Interviewer: The target is a bacterial HicB-like antitoxin domain-containing protein.

Target sequence: MMNSRHLQYNVIFRPEPEGGFTALVPSLAGCISFGKDLSKAKEMIIDAIQGYLASLQKHGEPIPSDDENFVSSISIPKSLKAHYA

Starting minibinder: MKIYRFVSTMKDEKGNVKQALFEIDDEGEKAELYIKGEKDKEWKESKDEKLINQLKEMYKNGKLSRSYGRVRKYRLETSDGEKVDIEVNEKIKQ

In silico complex, binder last:
Amino acid sequence: MMNSRHLQYNVIFRPEPEGGFTALVPSLAGCISFGKDLSKAKEMIIDAIQGYLASLQKHGEPIPSDDENFVSSISIPKSLKAHYA
Amino acid sequence: MKIYRFVSTMKDEKGNVKQALFEIDDEGEKAELYIKGEKDKEWKESKDEKLINQLKEMYKNGKLSRSYGRVRKYRLETSDGEKVDIEVNEKIKQ
């Protein structure tokens, strides 16, 4: 059961070629952090989300959340081509 | 008027890490900047016009992306002449 006292946000962590991780929040366009490791990236994105939400609230904009969203992975064969009519 | 938001990571020459929340209108004319250091409890507004103007130029030149992109590092200068490295999400070329 989801905790209704918390807002949920899906975060994508992307390792970078030079090391470290970018953390980004698809539901909050422009909310992105970087950390030298995964633990730091998590800390940074939490602070970034909080700042982003405060900015939305300051400007009277709607607060999005991922409470009802879910994330899944779908596999597509590399050799499969799309067919067009 | 539409407001865009960008959060970026900054690092000064002493290695202190901060985050910058940059708010800007879609024309790139009105902007506000907020800074939060790792030990700070709150975001604090910055009136550093030199830093703000550099971020405005980055916005106008398409160097600040709201979509999935690639981290790029730029060196900026504060009004006091201090250097900061800022890591931003920049749109990936197709």

Designer: Every structure here is computed, and every verdict on binding is a prediction from a modelled interface, not a measurement.

Interviewer: The first trial is N16D+Q19N, both in the binder's second strand. What happens?

Designer: The modelled interaction stays about the same, so the starting design remains the baseline. Position 16 has no lasting contact with either side chain. The shorter N19 stops packing against target M44 but keeps the hydrogen bonds to target S33 and the M44 backbone, which may be why it is tolerated.

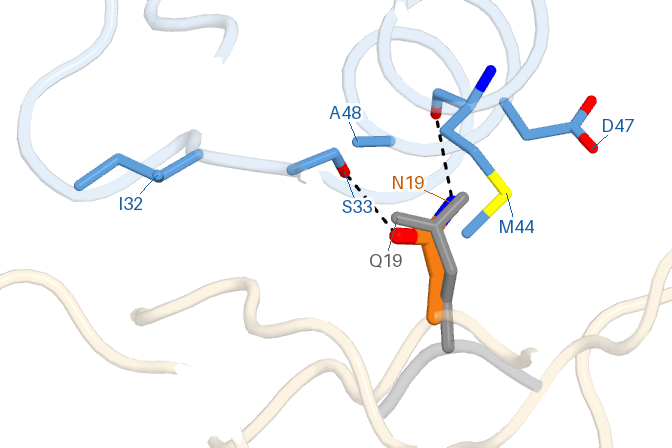
Q19N near target S33 and M44, with the old side chain gray, the new one orange and target residues blue. In every panel, a dashed line is a polar contact in that particular model; some don't hold up in repeat predictions, and the text doesn't count them.

Interviewer: What about V17L+Q19Y, on the same strand?

Designer: The modelled interaction gets much weaker. L17 rests against target M44 as valine does. Y19 reaches target D47 but gives up the hydrogen bonds to S33 and the M44 backbone. A bulky ring is probably a poor substitute for the bridging amide, though L17 may share the blame.

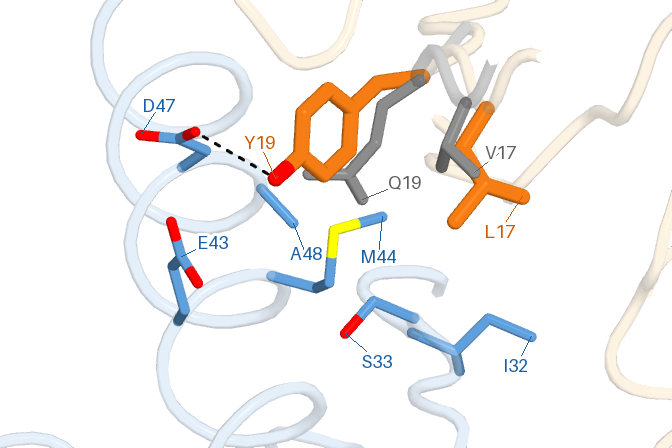
Q19Y and V17L beside target S33, M44 and D47.

Interviewer: And R5H+V71Y, in the first and fourth strands?

Designer: There is little change in the modelled interaction. H5 still lies against target Y52, S55 and L56, and a hydrogen bond to E61 replaces the salt bridge. Y71 keeps target E16 and trades T22 for F34. Both seem to offer comparable contacts, and neither is carried forward.

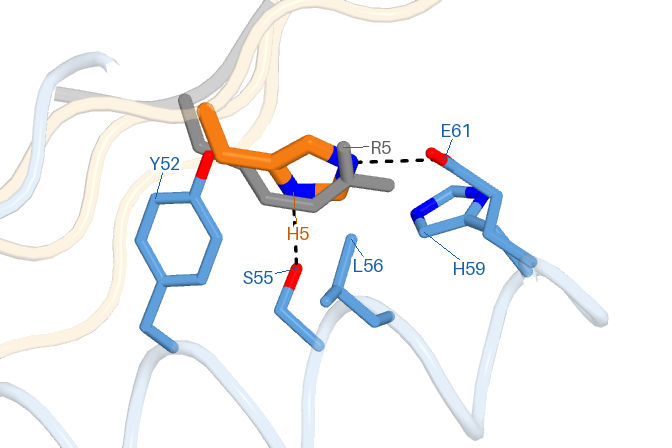
R5H among target Y52, S55, L56 and E61.

Interviewer: How does T9K+L21D fare, in the first and second strands?

Designer: It makes the modelled interaction far weaker. In the baseline, T9 hydrogen-bonds to the backbone of target F34 and touches M44, while L21 covers target G51. The mutant cannot be placed reliably, so its contacts are unknown. Burying charges at these close-fitting sites is a plausible cost.

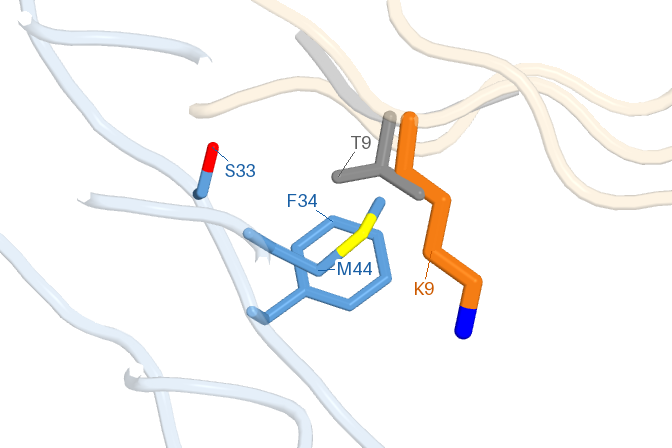
T9K with target S33, F34 and M44.

Interviewer: What comes of F6L+Y34F, in the binder's first and third strands?

Designer: The modelled interaction holds roughly steady. Position 6 only grazes target G30 either way. Removing the hydroxyl of binder Y34 costs its hydrogen bond to target K58, which appears dispensable, perhaps because binder E23 and E32 still pair with that lysine.

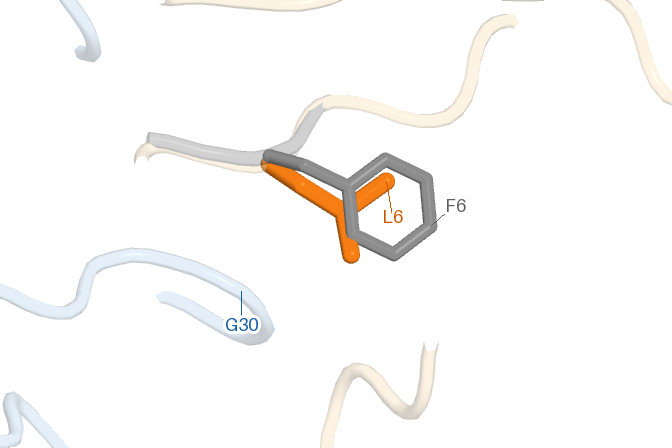
F6L next to target G30.

Interviewer: Next is E23R+E38I, in the second strand and a loop.

Designer: This weakens the modelled interaction. E23 hydrogen-bonds to target S55 and H59 and pairs with K58. Arginine abandons those bonds, leaning on H59 and pairing with target E61, and binder E32 loses K58 too. I38 swaps a salt bridge with target K40 for packing on M44. The target's lysines seem to prefer acidic partners.

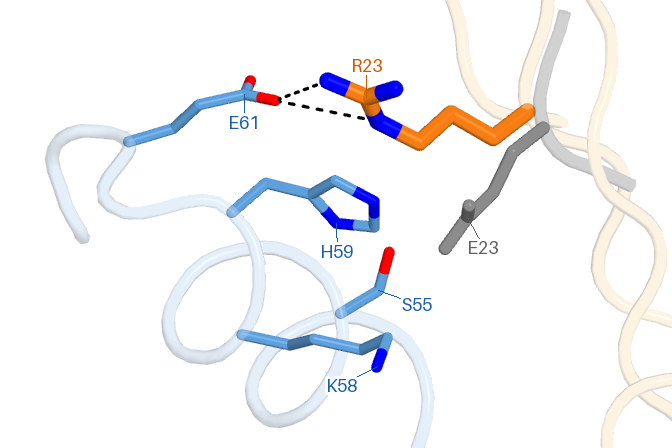
E23R with target S55, K58, H59 and E61.

Interviewer: What does F6Y+Y68D do, in the first strand and a loop?

Designer: The modelled interaction gets stronger, and this becomes the baseline. Y6 still only brushes target G30. Where Y68 has no stable partner, D68 forms a salt bridge with target R14 and sits against L24. Binder W43 also gains a hydrogen bond to the backbone of target D47. Position 68 looks the likelier cause, but the mutations are not separated.

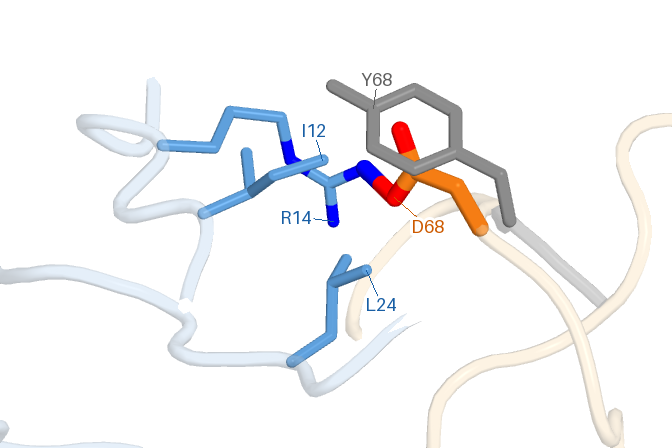
Y68D near target I12, R14 and L24.

Interviewer: From that baseline, what about L21F+E38Q?

Designer: The result is a weaker modelled interaction. F21 spreads from target G51 onto Y52 and S55, but binder V7 loses target C31, and neutral Q38 cannot keep the salt bridge with target K40. Either the ring fits poorly against the helix or its extra packing fails to repay the lost charge pair.

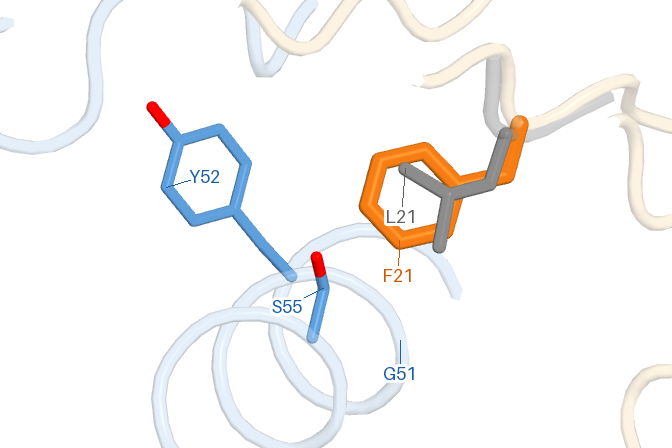
L21F against target G51, Y52 and S55.

Interviewer: And R5H+Q19V?

Designer: The modelled interaction weakens sharply. H5 again keeps its packing and hydrogen-bonds to target E61. V19 touches target M44 and A48, but its side chain cannot bond to S33 or the M44 backbone. Since R5H is tolerated alongside V71Y, losing the amide at 19 is the main suspect.

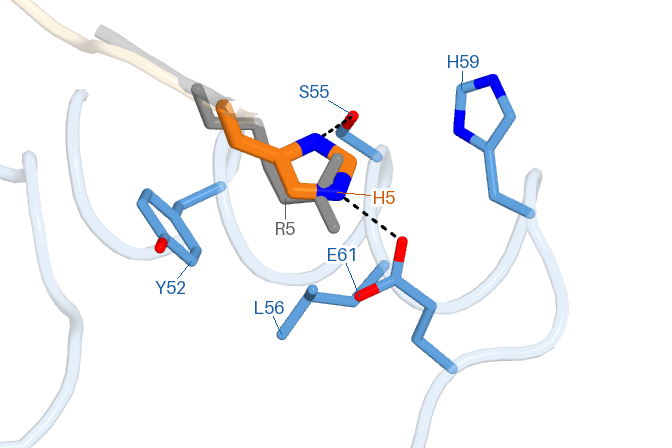
R5H beside target Y52, S55, L56 and E61.

Interviewer: What follows from D68E+R70G, where a loop meets the fourth strand?

Designer: The modelled interaction is essentially unchanged, so the baseline stands. Position 70 hardly reaches target R14 in either form. E68 loses aspartate's contacts with target R14 and L24, while binder V71 regains target T22. The salt bridge therefore seems inessential, and the earlier gain may owe something to removing tyrosine from 68.

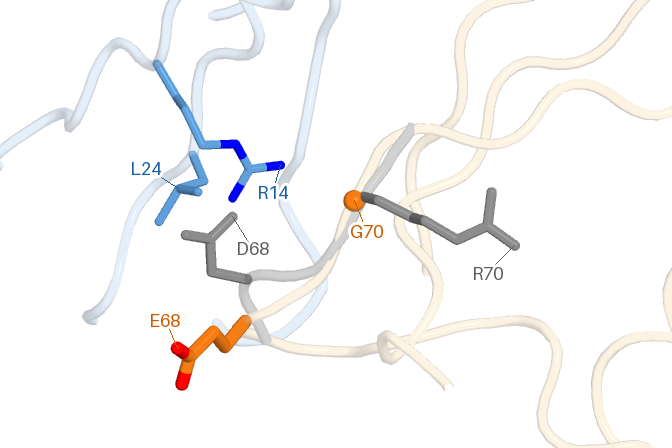
D68E and R70G with target R14 and L24.

Interviewer: How about K73R+E87I, in the fourth and fifth strands?

Designer: Together they strengthen the modelled interaction, and both join the baseline. R73 just skims target F34, where lysine has no steady contact. I87 packs against that same ring, as glutamate does. A hydrophobic side chain plausibly suits an aromatic neighbour better than a carboxylate, though such similar contacts cannot settle which mutation matters.

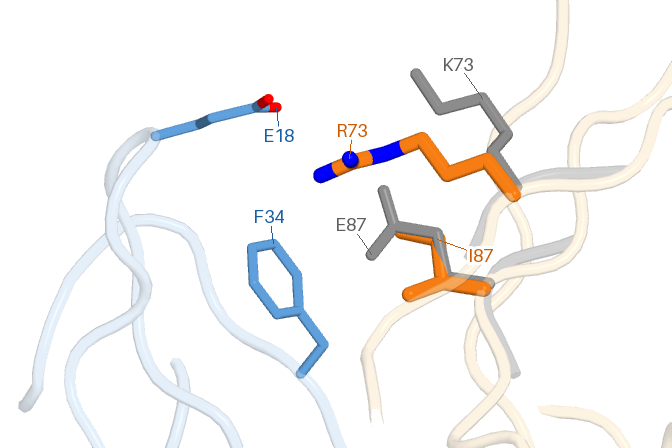
E87I and K73R near target E18 and F34.

Interviewer: On those same strands, what does E77V+N89D give?

Designer: A weaker modelled interaction. Position 77 has no persistent contact before or after. D89 keeps target I32 and adds L24 and a salt bridge to R14, but binder W43 and R66 lose hydrogen bonds to the target backbone. The new charge pair may pull the binder into a less favorable fit.

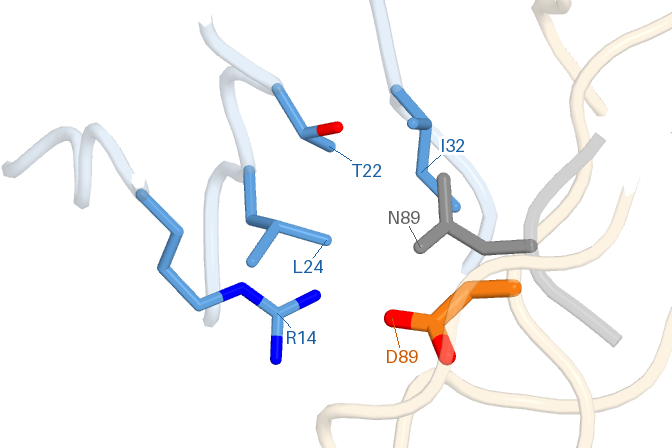
N89D among target R14, L24 and I32.

Interviewer: And V17S+N89D?

Designer: Here the modelled interaction becomes much weaker. D89 touches target L24 and I32, now without the salt bridge. Small, polar S17 nearly loses target M44, which valine packs against. The larger drop than in the previous trial suggests that nonpolar cover for that methionine matters.

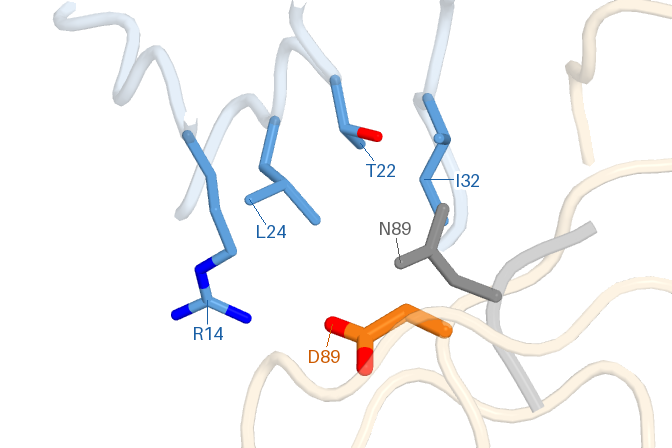
N89D with target R14, T22, L24 and I32.

Interviewer: What happens with R5P+E32L, in the first and third strands?

Designer: The modelled interaction gets weaker. P5 retains the packing on target Y52, S55 and L56, but loses the hydrogen bond to S55 and the salt bridge to E61. L32 lets go of target K58. Those polar losses could explain it, and proline may also distort the strand, as it lacks a backbone NH.

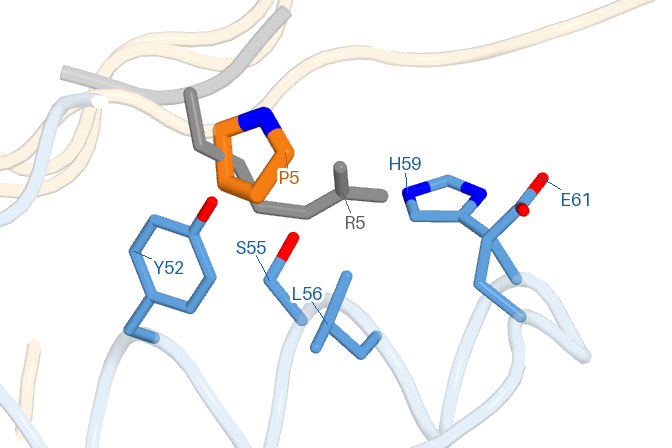
R5P facing target Y52, S55, L56 and E61.

Interviewer: Next comes Q19M+R66F, the latter in a loop.

Designer: That pair leaves the modelled interaction weaker. M19 lies along target M44, D47 and A48 without glutamine's hydrogen bonds. F66 preserves the packing on target A29 and G30 and the backbone pairing with G30, but drops arginine's bond to the A29 backbone. Both remove polar links, so either could be responsible.

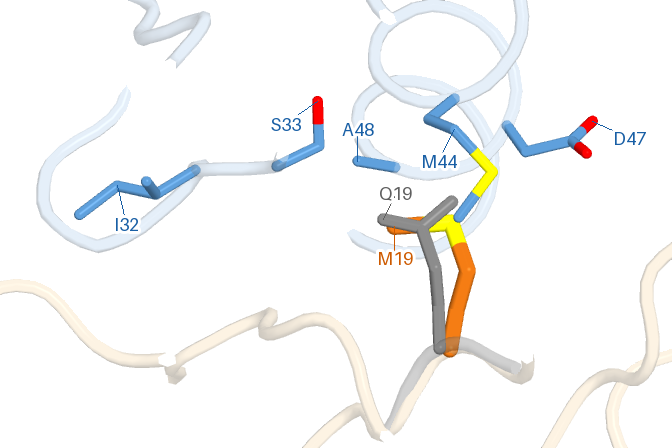
Q19M beside target S33, M44, D47 and A48.

Interviewer: What about V17Q+E23Q, both in the second strand?

Designer: The modelled interaction weakens. Q17 stays on target M44 and adds a hydrogen bond to the F34 backbone. Q23 still bonds to target S55 and H59 but has no charge to pair with K58. That points to the value of an acid at 23, although binder L21 and I87 also lose their packing.

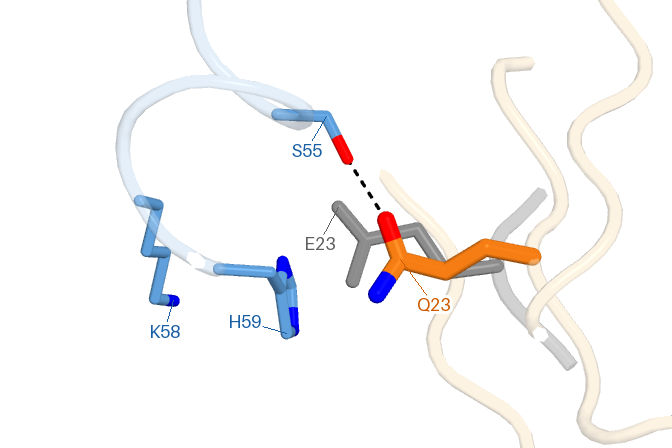
E23Q with target S55, K58 and H59.

Interviewer: How does Q19N+D68Y turn out?

Designer: It yields a weaker modelled interaction. N19 keeps glutamine's contacts with target S33 and M44. Y68 rests on target I12 and L24, without the salt bridge to R14. Given that Q19N is tolerated in the first trial, the return of tyrosine is the more likely cause.

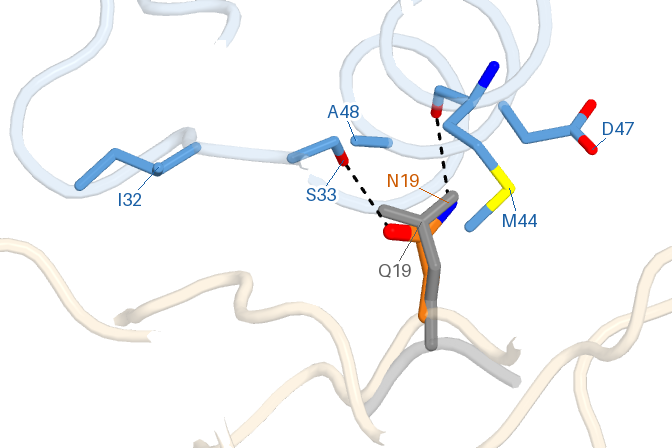
Q19N near target S33, M44 and A48.

Interviewer: And T9I+E38L?

Designer: The modelled interaction is far weaker. Lacking threonine's hydroxyl, I9 loses the hydrogen bond to the backbone of target F34 and makes only glancing contact. L38 leaves target K40 for M44, while binder V17 slips off M44. Other trials replacing E38 cost less, which hints that T9I adds to the damage.

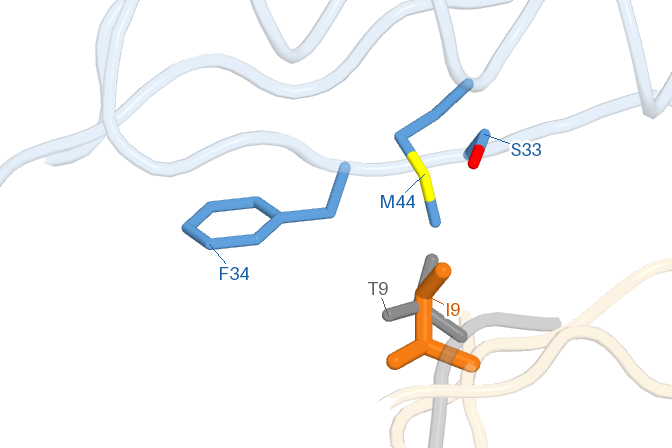
T9I beside target S33, F34 and M44.

Interviewer: What does Q19F+G69W do, with 69 in a loop?

Designer: It weakens the modelled interaction. W69 keeps the backbone hydrogen bond to target R14 and adds packing on I12 and L24. F19 covers target M44, D47 and A48 but forfeits the amide's hydrogen bonds, and binder T9 loses its bond to target F34. Added bulk apparently does not make up for them.

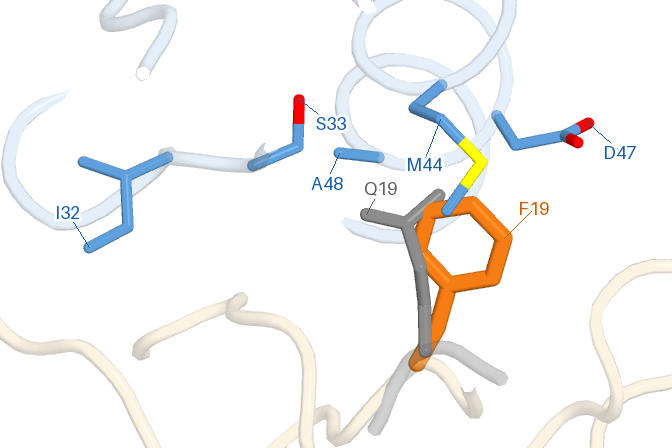
Q19F among target S33, M44, D47 and A48.

Interviewer: Which design comes out best overall?

Designer: The one carrying F6Y+Y68D+K73R+E87I. Its modelled interaction is stronger than the starting design's, and its interface is predicted with confidence.

Final sequence: MKIYRYVSTMKDEKGNVKQALFEIDDEGEKAELYIKGEKDKEWKESKDEKLINQLKEMYKNGKLSRSDGRVRRYRLETSDGEKVDIIVNEKIKQ

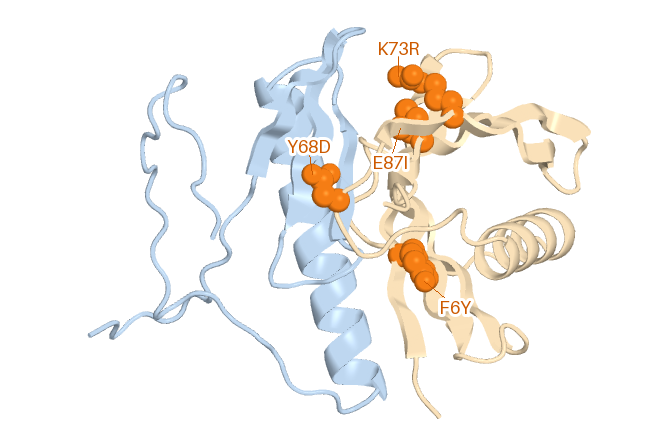
The whole final complex, with the target pale blue, the binder pale orange and side chains that differ from the start as orange spheres.

Interviewer: So what does this target want from a binder?

Designer: The mutations come in pairs, so individual roles are inferred. At the center, the predictions favor precise polar contacts: threonine at binder position 9 for the backbone of target F34, and an amide at 19, glutamine or asparagine, linking target S33 to the M44 backbone. Around these they favor modest hydrophobic side chains, V17 on target M44 and L21 on target G51. Binder V7, never varied, pairs its backbone with target G30, as does binder R66.

Farther out, they favor complementary charges: acids at binder 23 and 32 for target K58, an acid at 38 for target K40, and arginine at 5 for target E61, with histidine apparently acceptable. The predicted gains come with aspartate replacing tyrosine at 68, near target R14, and isoleucine at 87 against target F34, accompanied by binder Y6 and R73.

The predictions argue against nonpolar or aromatic residues at binder 19, charges at 9 and 21 together, proline at 5, aspartate at 89, and stripping the target's lysines of their acidic partners. They generally favor keeping an existing hydrogen bond or salt bridge over trading it for broader packing.